# Review of an antibody Fv designed against a DUF1508 domain-containing protein

The starting design was an antibody Fv directed at a DUF1508 domain-containing protein. Every structure and outcome here reflects a prediction model's reading of the interface, with nothing measured at the bench.

Target: MINTDDTLRCTQGNDFYTEGKIYKVGRIVNNKHFQILTDNNTDHWYATLDDKGIYVSFDSEVADTKRACFEKINELSNDC

Starting design: VH: EVKLLESGPGLVQPSQTLSLTCTVSGFSLDIFEDSWVRQPPGKGLEWIAAINPFGDKYYNSALKSRLSINRDTSKSQVFLKMNSLQTEDTAIYFCTRTFQPQGFQYWGPGTMVTVSS VL: DIQMTQSPPSLSASLGDKVTITCQASQDVGKKVAWYQQKPGKAPRQLIRYASYPSLGTPSRFSGSGSGRDFSFSISNVASEDIASYYCLQHYNGYTFGAGTKLEIK

Folding the sequences together gives this model.
């Protein structure tokens, strides 16, 4: 379960999230989708939690931004 | 494949209410915003309204008193209503998806709405 | 509300020219400006995001720059397929398009 203010470690970065850095969960959309805040606090992206882990993904027609991947503190997942 | 498709009445009379539907496929309204943008014939683009994954609603301030945006995520539909139509509301109305936070990346083909007596 | 003042309203260029279109925001919008191309009878296409980053499939002759309040969009080596209207958009707070620039080739 993911809650507002939970902290996540970026395990694979992109233009908006840096591998190794810690990011905070923002508003919760539902059991699968929620915001992950960025460094500047003026931006956020909607993440998905499923059997592949926690990730921000874009479809191929906007793929100039790669998937970013995350784990909860004390969790190990490289399936993103 | 991401697709957006507008549907609406085509011709309406002044003072009536416009009702537009955007049907989306290939993505979820739980992780993408949806917006309406219009363009009068021969003129520029004007953003009208947006609804985000939380259901928060945003309106162009000049039009806000006449607008209502809603959605049904289970049907993958977004609805726009505009009251008290005037001839100046004649335009092509586009449904768009926002690639958060990058602006409007996917557009429907638009639907022409003519407001005329 | 944020206004976007776009200049010029129209341009006439020769093939191979470099042209530049500007937008000025009424307040600081950081880098939250995008640029759109619209050909007659078509929906707009995003060419530039975050002031300077090309969107997927944007030809390299299109470029953008700026931050804060002043933004530029340039087309180098103008080609006949570039005949279109071009719009800036701020997406910092709400959404505001510039008035547009019509590019013609002489």
């Amino acid at each position: 379960m993911i809650n507002t203010d939970d902290t996540l470690r970026c395990t694979q970065g992109n233009d908006f999230y840096t591998e190794g850095k810690i990011y905070k969960v923002g508003r919760i959309v539902n059991n699968k989708h929620f915001q992950i805040l960025t460094d500047n606090n003026t931006d956020h992206w909607y993440a998905t939690l499923d059997d592949k882990g926690i990730y921000v993904s874009f479809d191929s027609e906007v793929a100039d931004t790669k998937r970013a991947c995350f784990e909860k503190i004390n969790e190990l997942s490289n399936d993103c | 494949e991401v697709k957006l498709l507008e549907s609406g009445p085509g011709l309406v009379q002044p003072s009536q209410t416009l009702s537009l539907t955007c049907t989306v496929s290939g993505f979820s309204l739980d992780i993408f915003e949806d917006s309406w943008v219009r363009q009068p014939p021969g003129k520029g683009l004007e953003w009208i309204a947006a609804i985000n994954p939380f259901g928060d609603k945003y309106y162009n301030s000049a039009l806000k008193s006449r607008l209502s945006i809603n959605r049904d995520t289970s049907k993958s539909q977004v609805f726009l209503k505009m009251n008290s139509l005037q001839t100046e509301d004649t335009a092509i109305y586009f449904c768009t998806r926002t690639f958060q936070p990058q602006g409007f990346q996917y557009w429907g083909p638009g639907t022409m709405v003519t407001v005329s007596s | 509300d944020i206004q976007m003042t776009q200049s010029p309203p129209s341009l006439s260029a020769s093939l191979g020219d470099k042209v530049t279109i500007t937008c000025q925001a009424s307040q600081d919008v950081g880098k939250k400006v995008a640029w759109y191309q619209q050909k007659p009878g078509k929906a707009p296409r995003q060419l530039i995001r975050y002031a300077s980053y090309p969107s997927l499939g944007t030809p390299s002759r299109f470029s953008g720059s700026g931050s804060g309040r002043d933004f530029s969009f340039s087309i180098s080596n103008v080609a006949s397929e570039d005949i279109a209207s071009y719009y800036c958009l701020q997406h910092y707070n709400g959404y505001t398009f510039g008035a547009g620039t019509k590019l013609e080739i002489k």

Residues are numbered sequentially along each chain, and binder positions are marked heavy or light. Heavy CDR-H1 and CDR-H2 covered target R27 to H33 and Y46, while CDR-H3 lay against target W45, F58 and D59. The light chain added salt bridges to target D15 and D43. Each round was compared with the parent sequence, the best design up to that point.

## The heavy-chain loops and the aromatic face

Round 1 made heavy F54Y in CDR-H2, where the phenylalanine nestled against target R27, I28, V29, Q35 and Y46. In this variant, predicted recognition of the target was poorer. The tyrosine hydrogen-bonded to the target R27 backbone but lost Q35, suggesting that the hydroxyl displaced a well-seated ring.

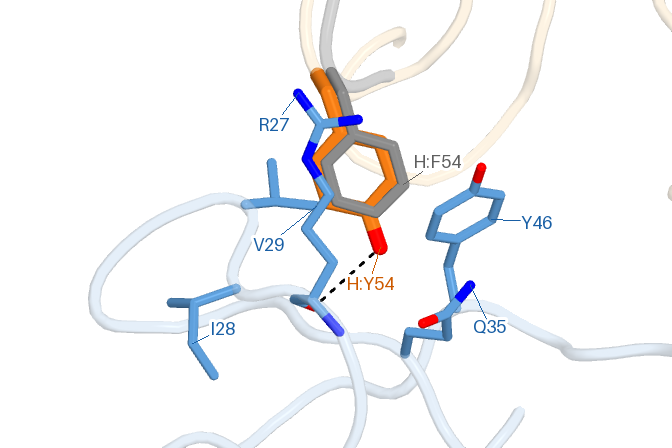
Heavy F54Y beside target R27, I28, V29, Q35 and Y46, with the old side chain gray, the new one orange and the target blue. Here and below, any dashes link polar atoms that lie close in one sampled model; the text goes by what most predictions agree on, which may be fewer bonds.

Round 2 brought heavy F99T to CDR-H3, replacing a ring that touched target W45 and F58. The computed binding call improved, and this became the parent sequence. Threonine kept only target W45, but neighboring heavy Q100 gained hydrogen bonds to target D43 and the H44 backbone. The smaller residue probably let the loop settle closer.

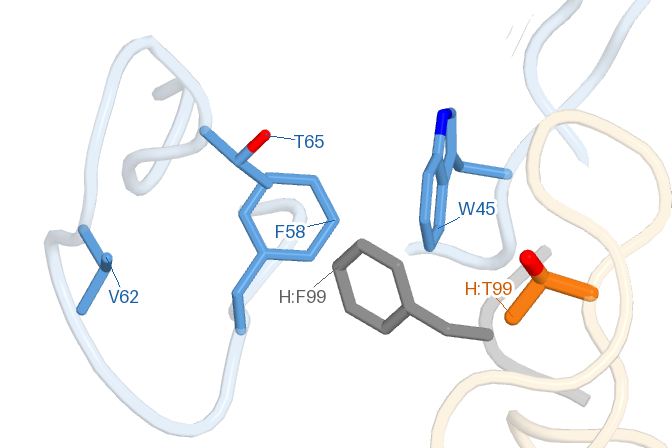
Heavy F99T near target W45 and F58.

Round 3 combined heavy F27Y and I31V in CDR-H1 with light R49I in the framework. Heavy F27 had no stable contact, heavy I31 touched target H33 and Y46, and light R49 paired with target D15. Together the mutations reduced predicted binding. The tyrosine stayed free and the valine kept both partners, while light I49 only grazed target F16. The lost salt bridge was a plausible cause, though not isolated.

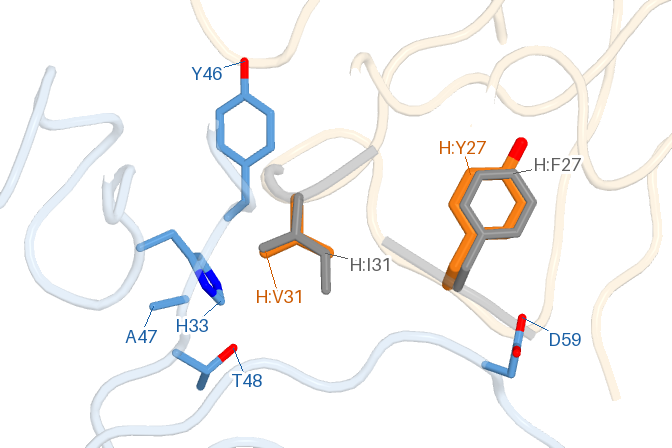
Heavy I31V and F27Y with target H33, Y46 and D59.

Round 4 put heavy F54S in place of the ring lying across target R27 to V29, Q35 and Y46. Modelled recognition was poorer. Serine scarcely reached the patch, and heavy D30 lost its hydrogen bond to target N30. Taken with round 1, this suggested a preference for a large, nonpolar side chain.

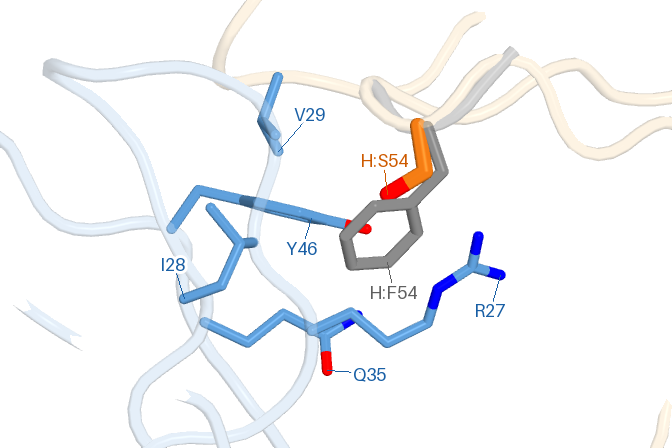
Heavy F54S with target R27, I28, V29, Q35 and Y46.

Round 5 made heavy P53G and D56G in CDR-H2. The proline had rested on target V29 and Y46, and the aspartate had formed a salt bridge with target R27. The computed binding call weakened sharply, and the complex could not be placed reliably. The glycines removed both side chains and probably loosened the loop.

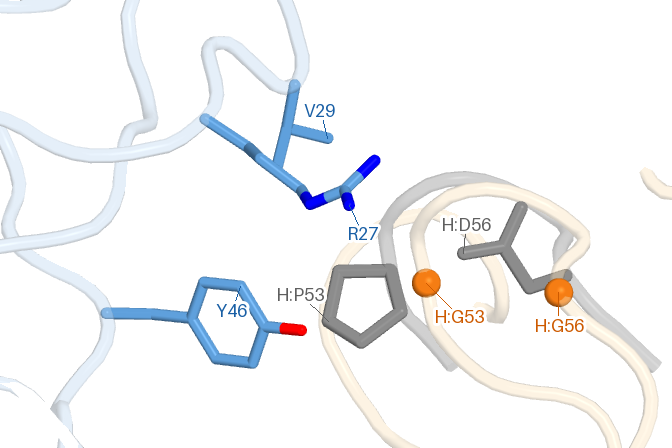
Heavy P53G and D56G near target R27, V29 and Y46.

## CDR-H3 and its neighbors

Round 6 combined heavy F32Y, heavy P101R and light K32H. Heavy F32 had brushed target W45 and S57, heavy P101 had touched target F16, D43 and W45, and light K32 had formed a salt bridge with D43. In this binder, the set reduced predicted binding. The tyrosine remained marginal, the arginine paired with target D43, and the histidine hydrogen-bonded to it. Heavy Q100 moved to target Y46 and lost its bonds to D43 and H44, so the new charge pair may simply have displaced useful contacts.

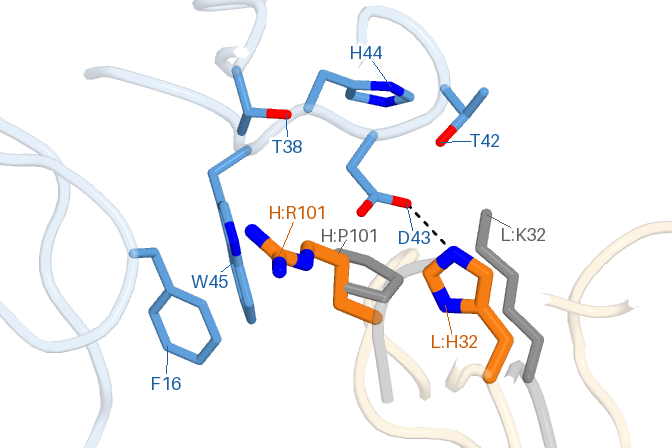
Heavy P101R and light K32H around target F16, D43, H44 and W45.

Round 7 tried heavy Y106F at the end of CDR-H3, where the tyrosine now only skimmed target D59. Predicted recognition was intact, and the parent sequence was retained. Phenylalanine lay against target D59 and E61, and the hydroxyl appeared dispensable.

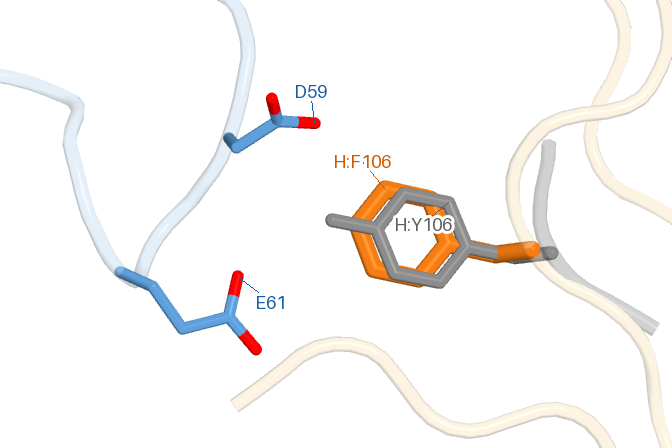
Heavy Y106F beside target D59 and E61.

Round 8 paired heavy Q102F, at a position touching target W45, with heavy Y106L, at the one skimming target D59. The computed binding call improved, and both mutations entered the parent sequence. The phenylalanine reached target F16, W45 and V62, and the leucine met target E61, although light R49 lost its bridge to target D15. Better nonpolar burial was a likely reason, but neither mutation could be credited alone.

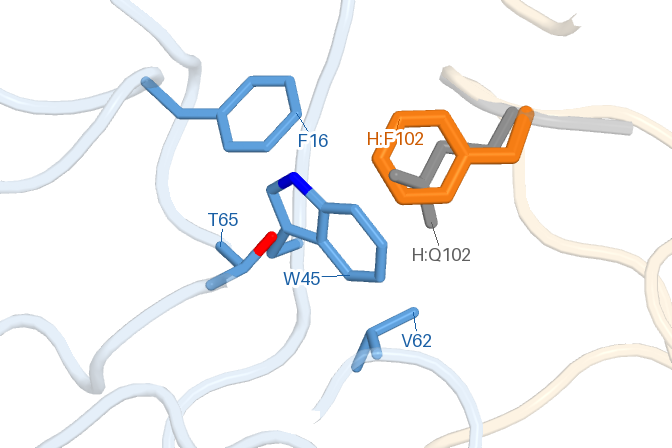
Heavy Q102F among target F16, W45 and V62.

Round 9 made heavy T99Y, replacing the threonine against target W45. This reduced predicted binding. The tyrosine touched target W45, Y46 and F58 and hydrogen-bonded to the Y46 backbone, yet heavy Q100 lost contact with target T42 and D43, and heavy P101 with D43. In this pose, a ring here seemed to gain contacts at its neighbors' expense.

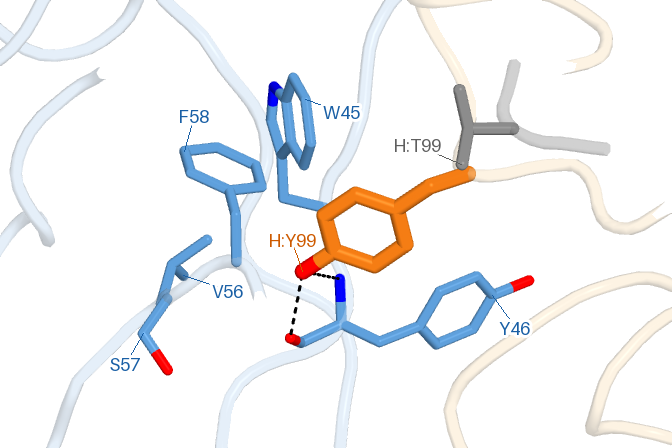
Heavy T99Y near target W45, Y46 and F58.

## The polar rim and the loops that meet it

Round 10 introduced heavy L29D in CDR-H1, where the leucine had no lasting target contact. Modelled recognition was about the same, and the mutation was not kept. The aspartate also found no partner, but the pose shifted. Heavy Q100 and F102 reached target F58 and light Y50 met target F16, while losses included the bridge from heavy R97 to target D59. These changes apparently balanced.

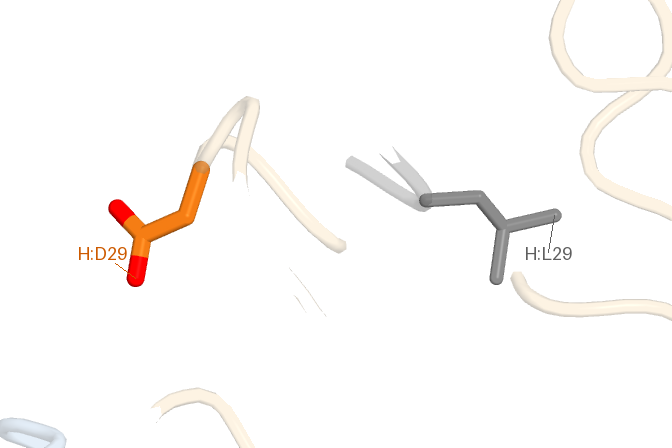
Heavy L29D, with the old binder laid onto the new pose and no target residue close enough to draw.

Round 11 made heavy D56N, altering the salt-bridge partner of target R27. The computed binding call weakened greatly. Asparagine made only glancing contact with the arginine. Because it is nearly the size of aspartate, the result pointed to the negative charge as essential, consistent with round 5.

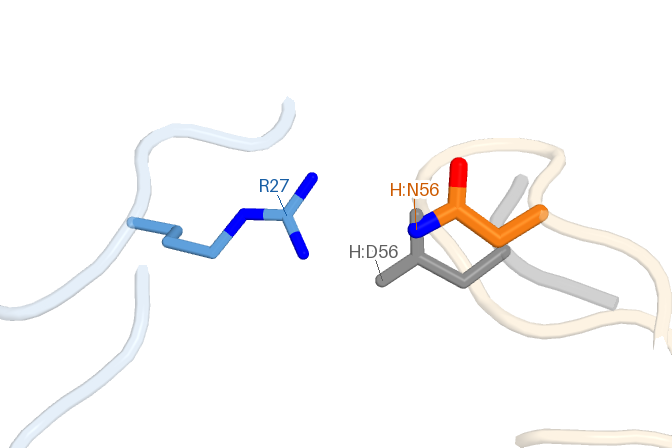
Heavy D56N facing target R27.

Round 12 combined heavy N52G, heavy L106A and light R49K. Heavy N52 had grazed target Y46, heavy L106 had touched target E61, and light R49 by then paired with target D64. The set greatly reduced predicted binding. Glycine and alanine made no stable contact, the lysine traded the salt bridge for a hydrogen bond to the target V62 backbone, and heavy P101 left target D43. These scattered losses may have added up.

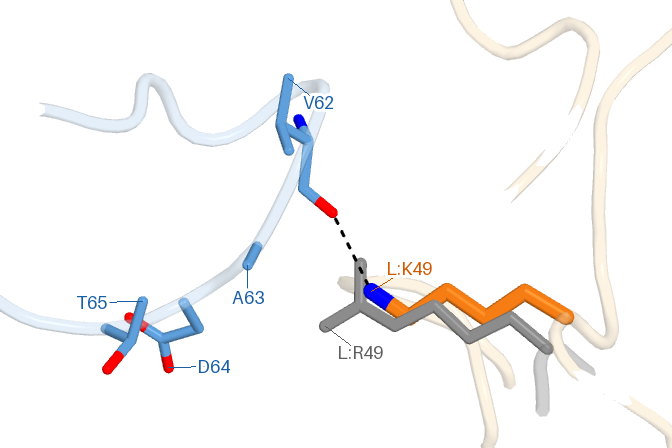
Light R49K beside target V62, A63, D64 and T65.

Round 13 made light K32T in CDR-L1 and light Y50S in CDR-L2. The lysine had paired with target D43, and the tyrosine had hydrogen-bonded to target N40. Predicted recognition was intact, and the parent sequence stood. Neither replacement kept a target contact, so these bonds probably contributed little, as is common for polar contacts exposed to water.

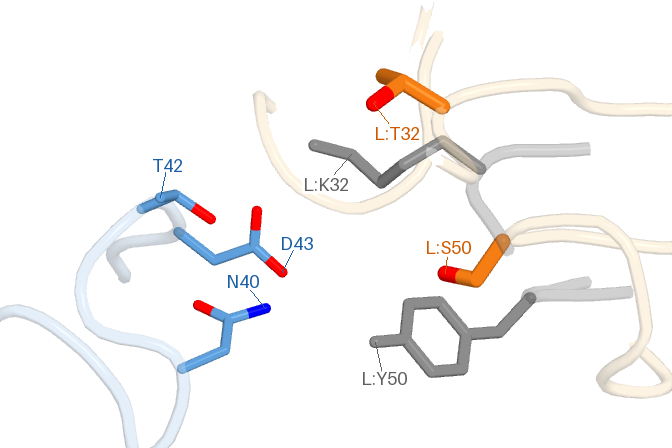
Light K32T and Y50S near target N40, T42 and D43.

## CDR-H3 and CDR-H1 along the W45 face

Round 14 tried heavy L106F, replacing the leucine against target E61. The computed binding call weakened. The ring touched target D59 and E61, while heavy V2 lost D59. With round 7, this hinted that leucine suited the spot better than either ring, though the contacts did not clearly explain why.

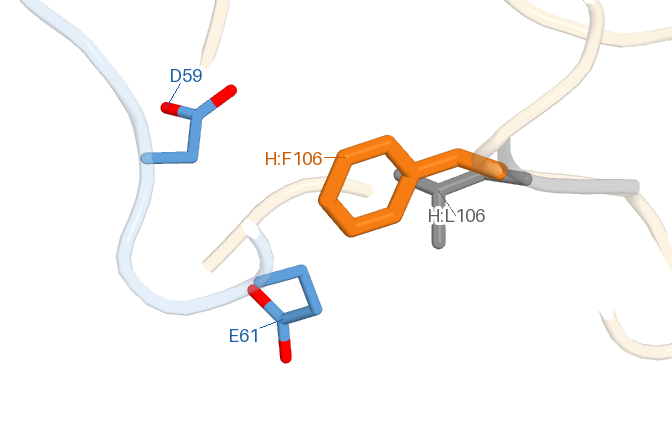
Heavy L106F beside target D59 and E61.

Round 15 made heavy F102V, shrinking the residue set among target F16, W45 and V62. This did not appreciably alter predicted binding, and the parent sequence was retained. Valine kept target F16 and W45, while heavy P101 gained target H44 and light R49 gained F16. A smaller hydrophobic side chain apparently sufficed.

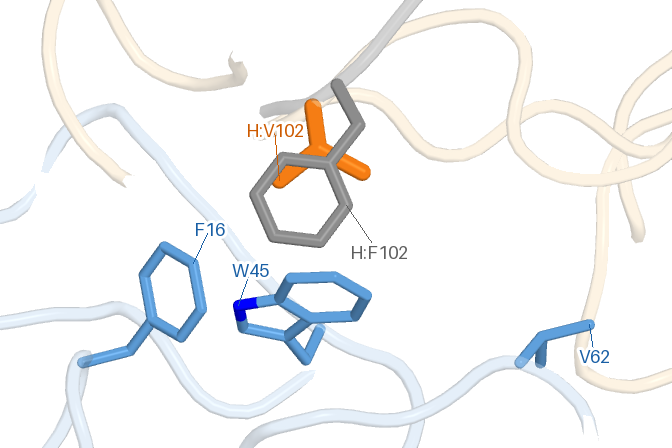
Heavy F102V among target F16, W45 and V62.

Round 16 combined heavy L29D, T99Y and P101R. The leucine had no stable contact, the threonine touched target W45, and the proline touched target D43 and W45. In this variant, predicted recognition was better, and all the mutations were carried forward. The pose shifted, at the cost of the bridge from heavy R97 to target D59. Heavy D29 now paired with target K32 and made a backbone hydrogen bond to H33. Heavy R101 paired with target D43, hydrogen-bonded to the H44 backbone and lay along H44, W45 and Y46, while heavy Y99 had no lasting contact. None of these mutations had been part of a gain earlier, so the benefit probably depended on their combination in the new pose.

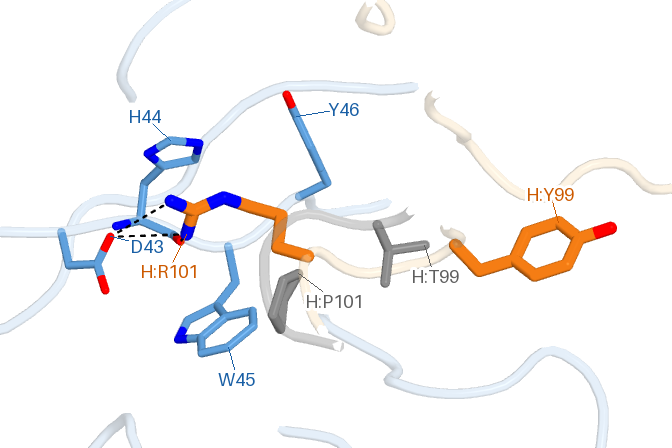
Heavy P101R and T99Y with target D43, H44, W45 and Y46, the old binder laid onto the new pose.

## The resulting interface

The round 16 design was the best overall, with a confidently modelled interface and far better predicted binding than the start. Relative to the start, it carried heavy L29D, F99Y, P101R, Q102F and Y106L.

Final design: VH: EVKLLESGPGLVQPSQTLSLTCTVSGFSDDIFEDSWVRQPPGKGLEWIAAINPFGDKYYNSALKSRLSINRDTSKSQVFLKMNSLQTEDTAIYFCTRTYQRFGFQLWGPGTMVTVSS VL: DIQMTQSPPSLSASLGDKVTITCQASQDVGKKVAWYQQKPGKAPRQLIRYASYPSLGTPSRFSGSGSGRDFSFSISNVASEDIASYYCLQHYNGYTFGAGTKLEIK

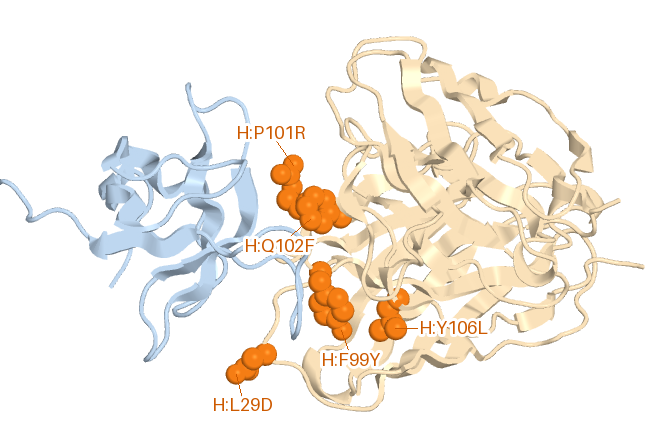
The whole final complex, with the target pale blue, the binder pale orange and side chains that differ from the start as orange spheres.

The predictions most clearly favored an intact CDR-H2, with an acid at heavy 56 for target R27 and phenylalanine at heavy 54, beside heavy P53, over target V29 and Y46. They also favored a hydrophobic residue at heavy 102 against target W45, with valine serving about as well as phenylalanine, and leucine at heavy 106. In the final pose, an acid at heavy 29 and arginine at heavy 101 complemented target K32 and D43, but were supported only as a set with heavy Y99.

The predictions argued against neutralizing heavy D56, shrinking heavy F54 or adding a hydroxyl to it, and placing a ring at heavy 99 without the accompanying mutations. Sets that introduced glycine into CDR-H2 or replaced light R49 also fared worse, although those mutations were never isolated. Light K32 and Y50 looked the most open to change, at least before the final shift in pose.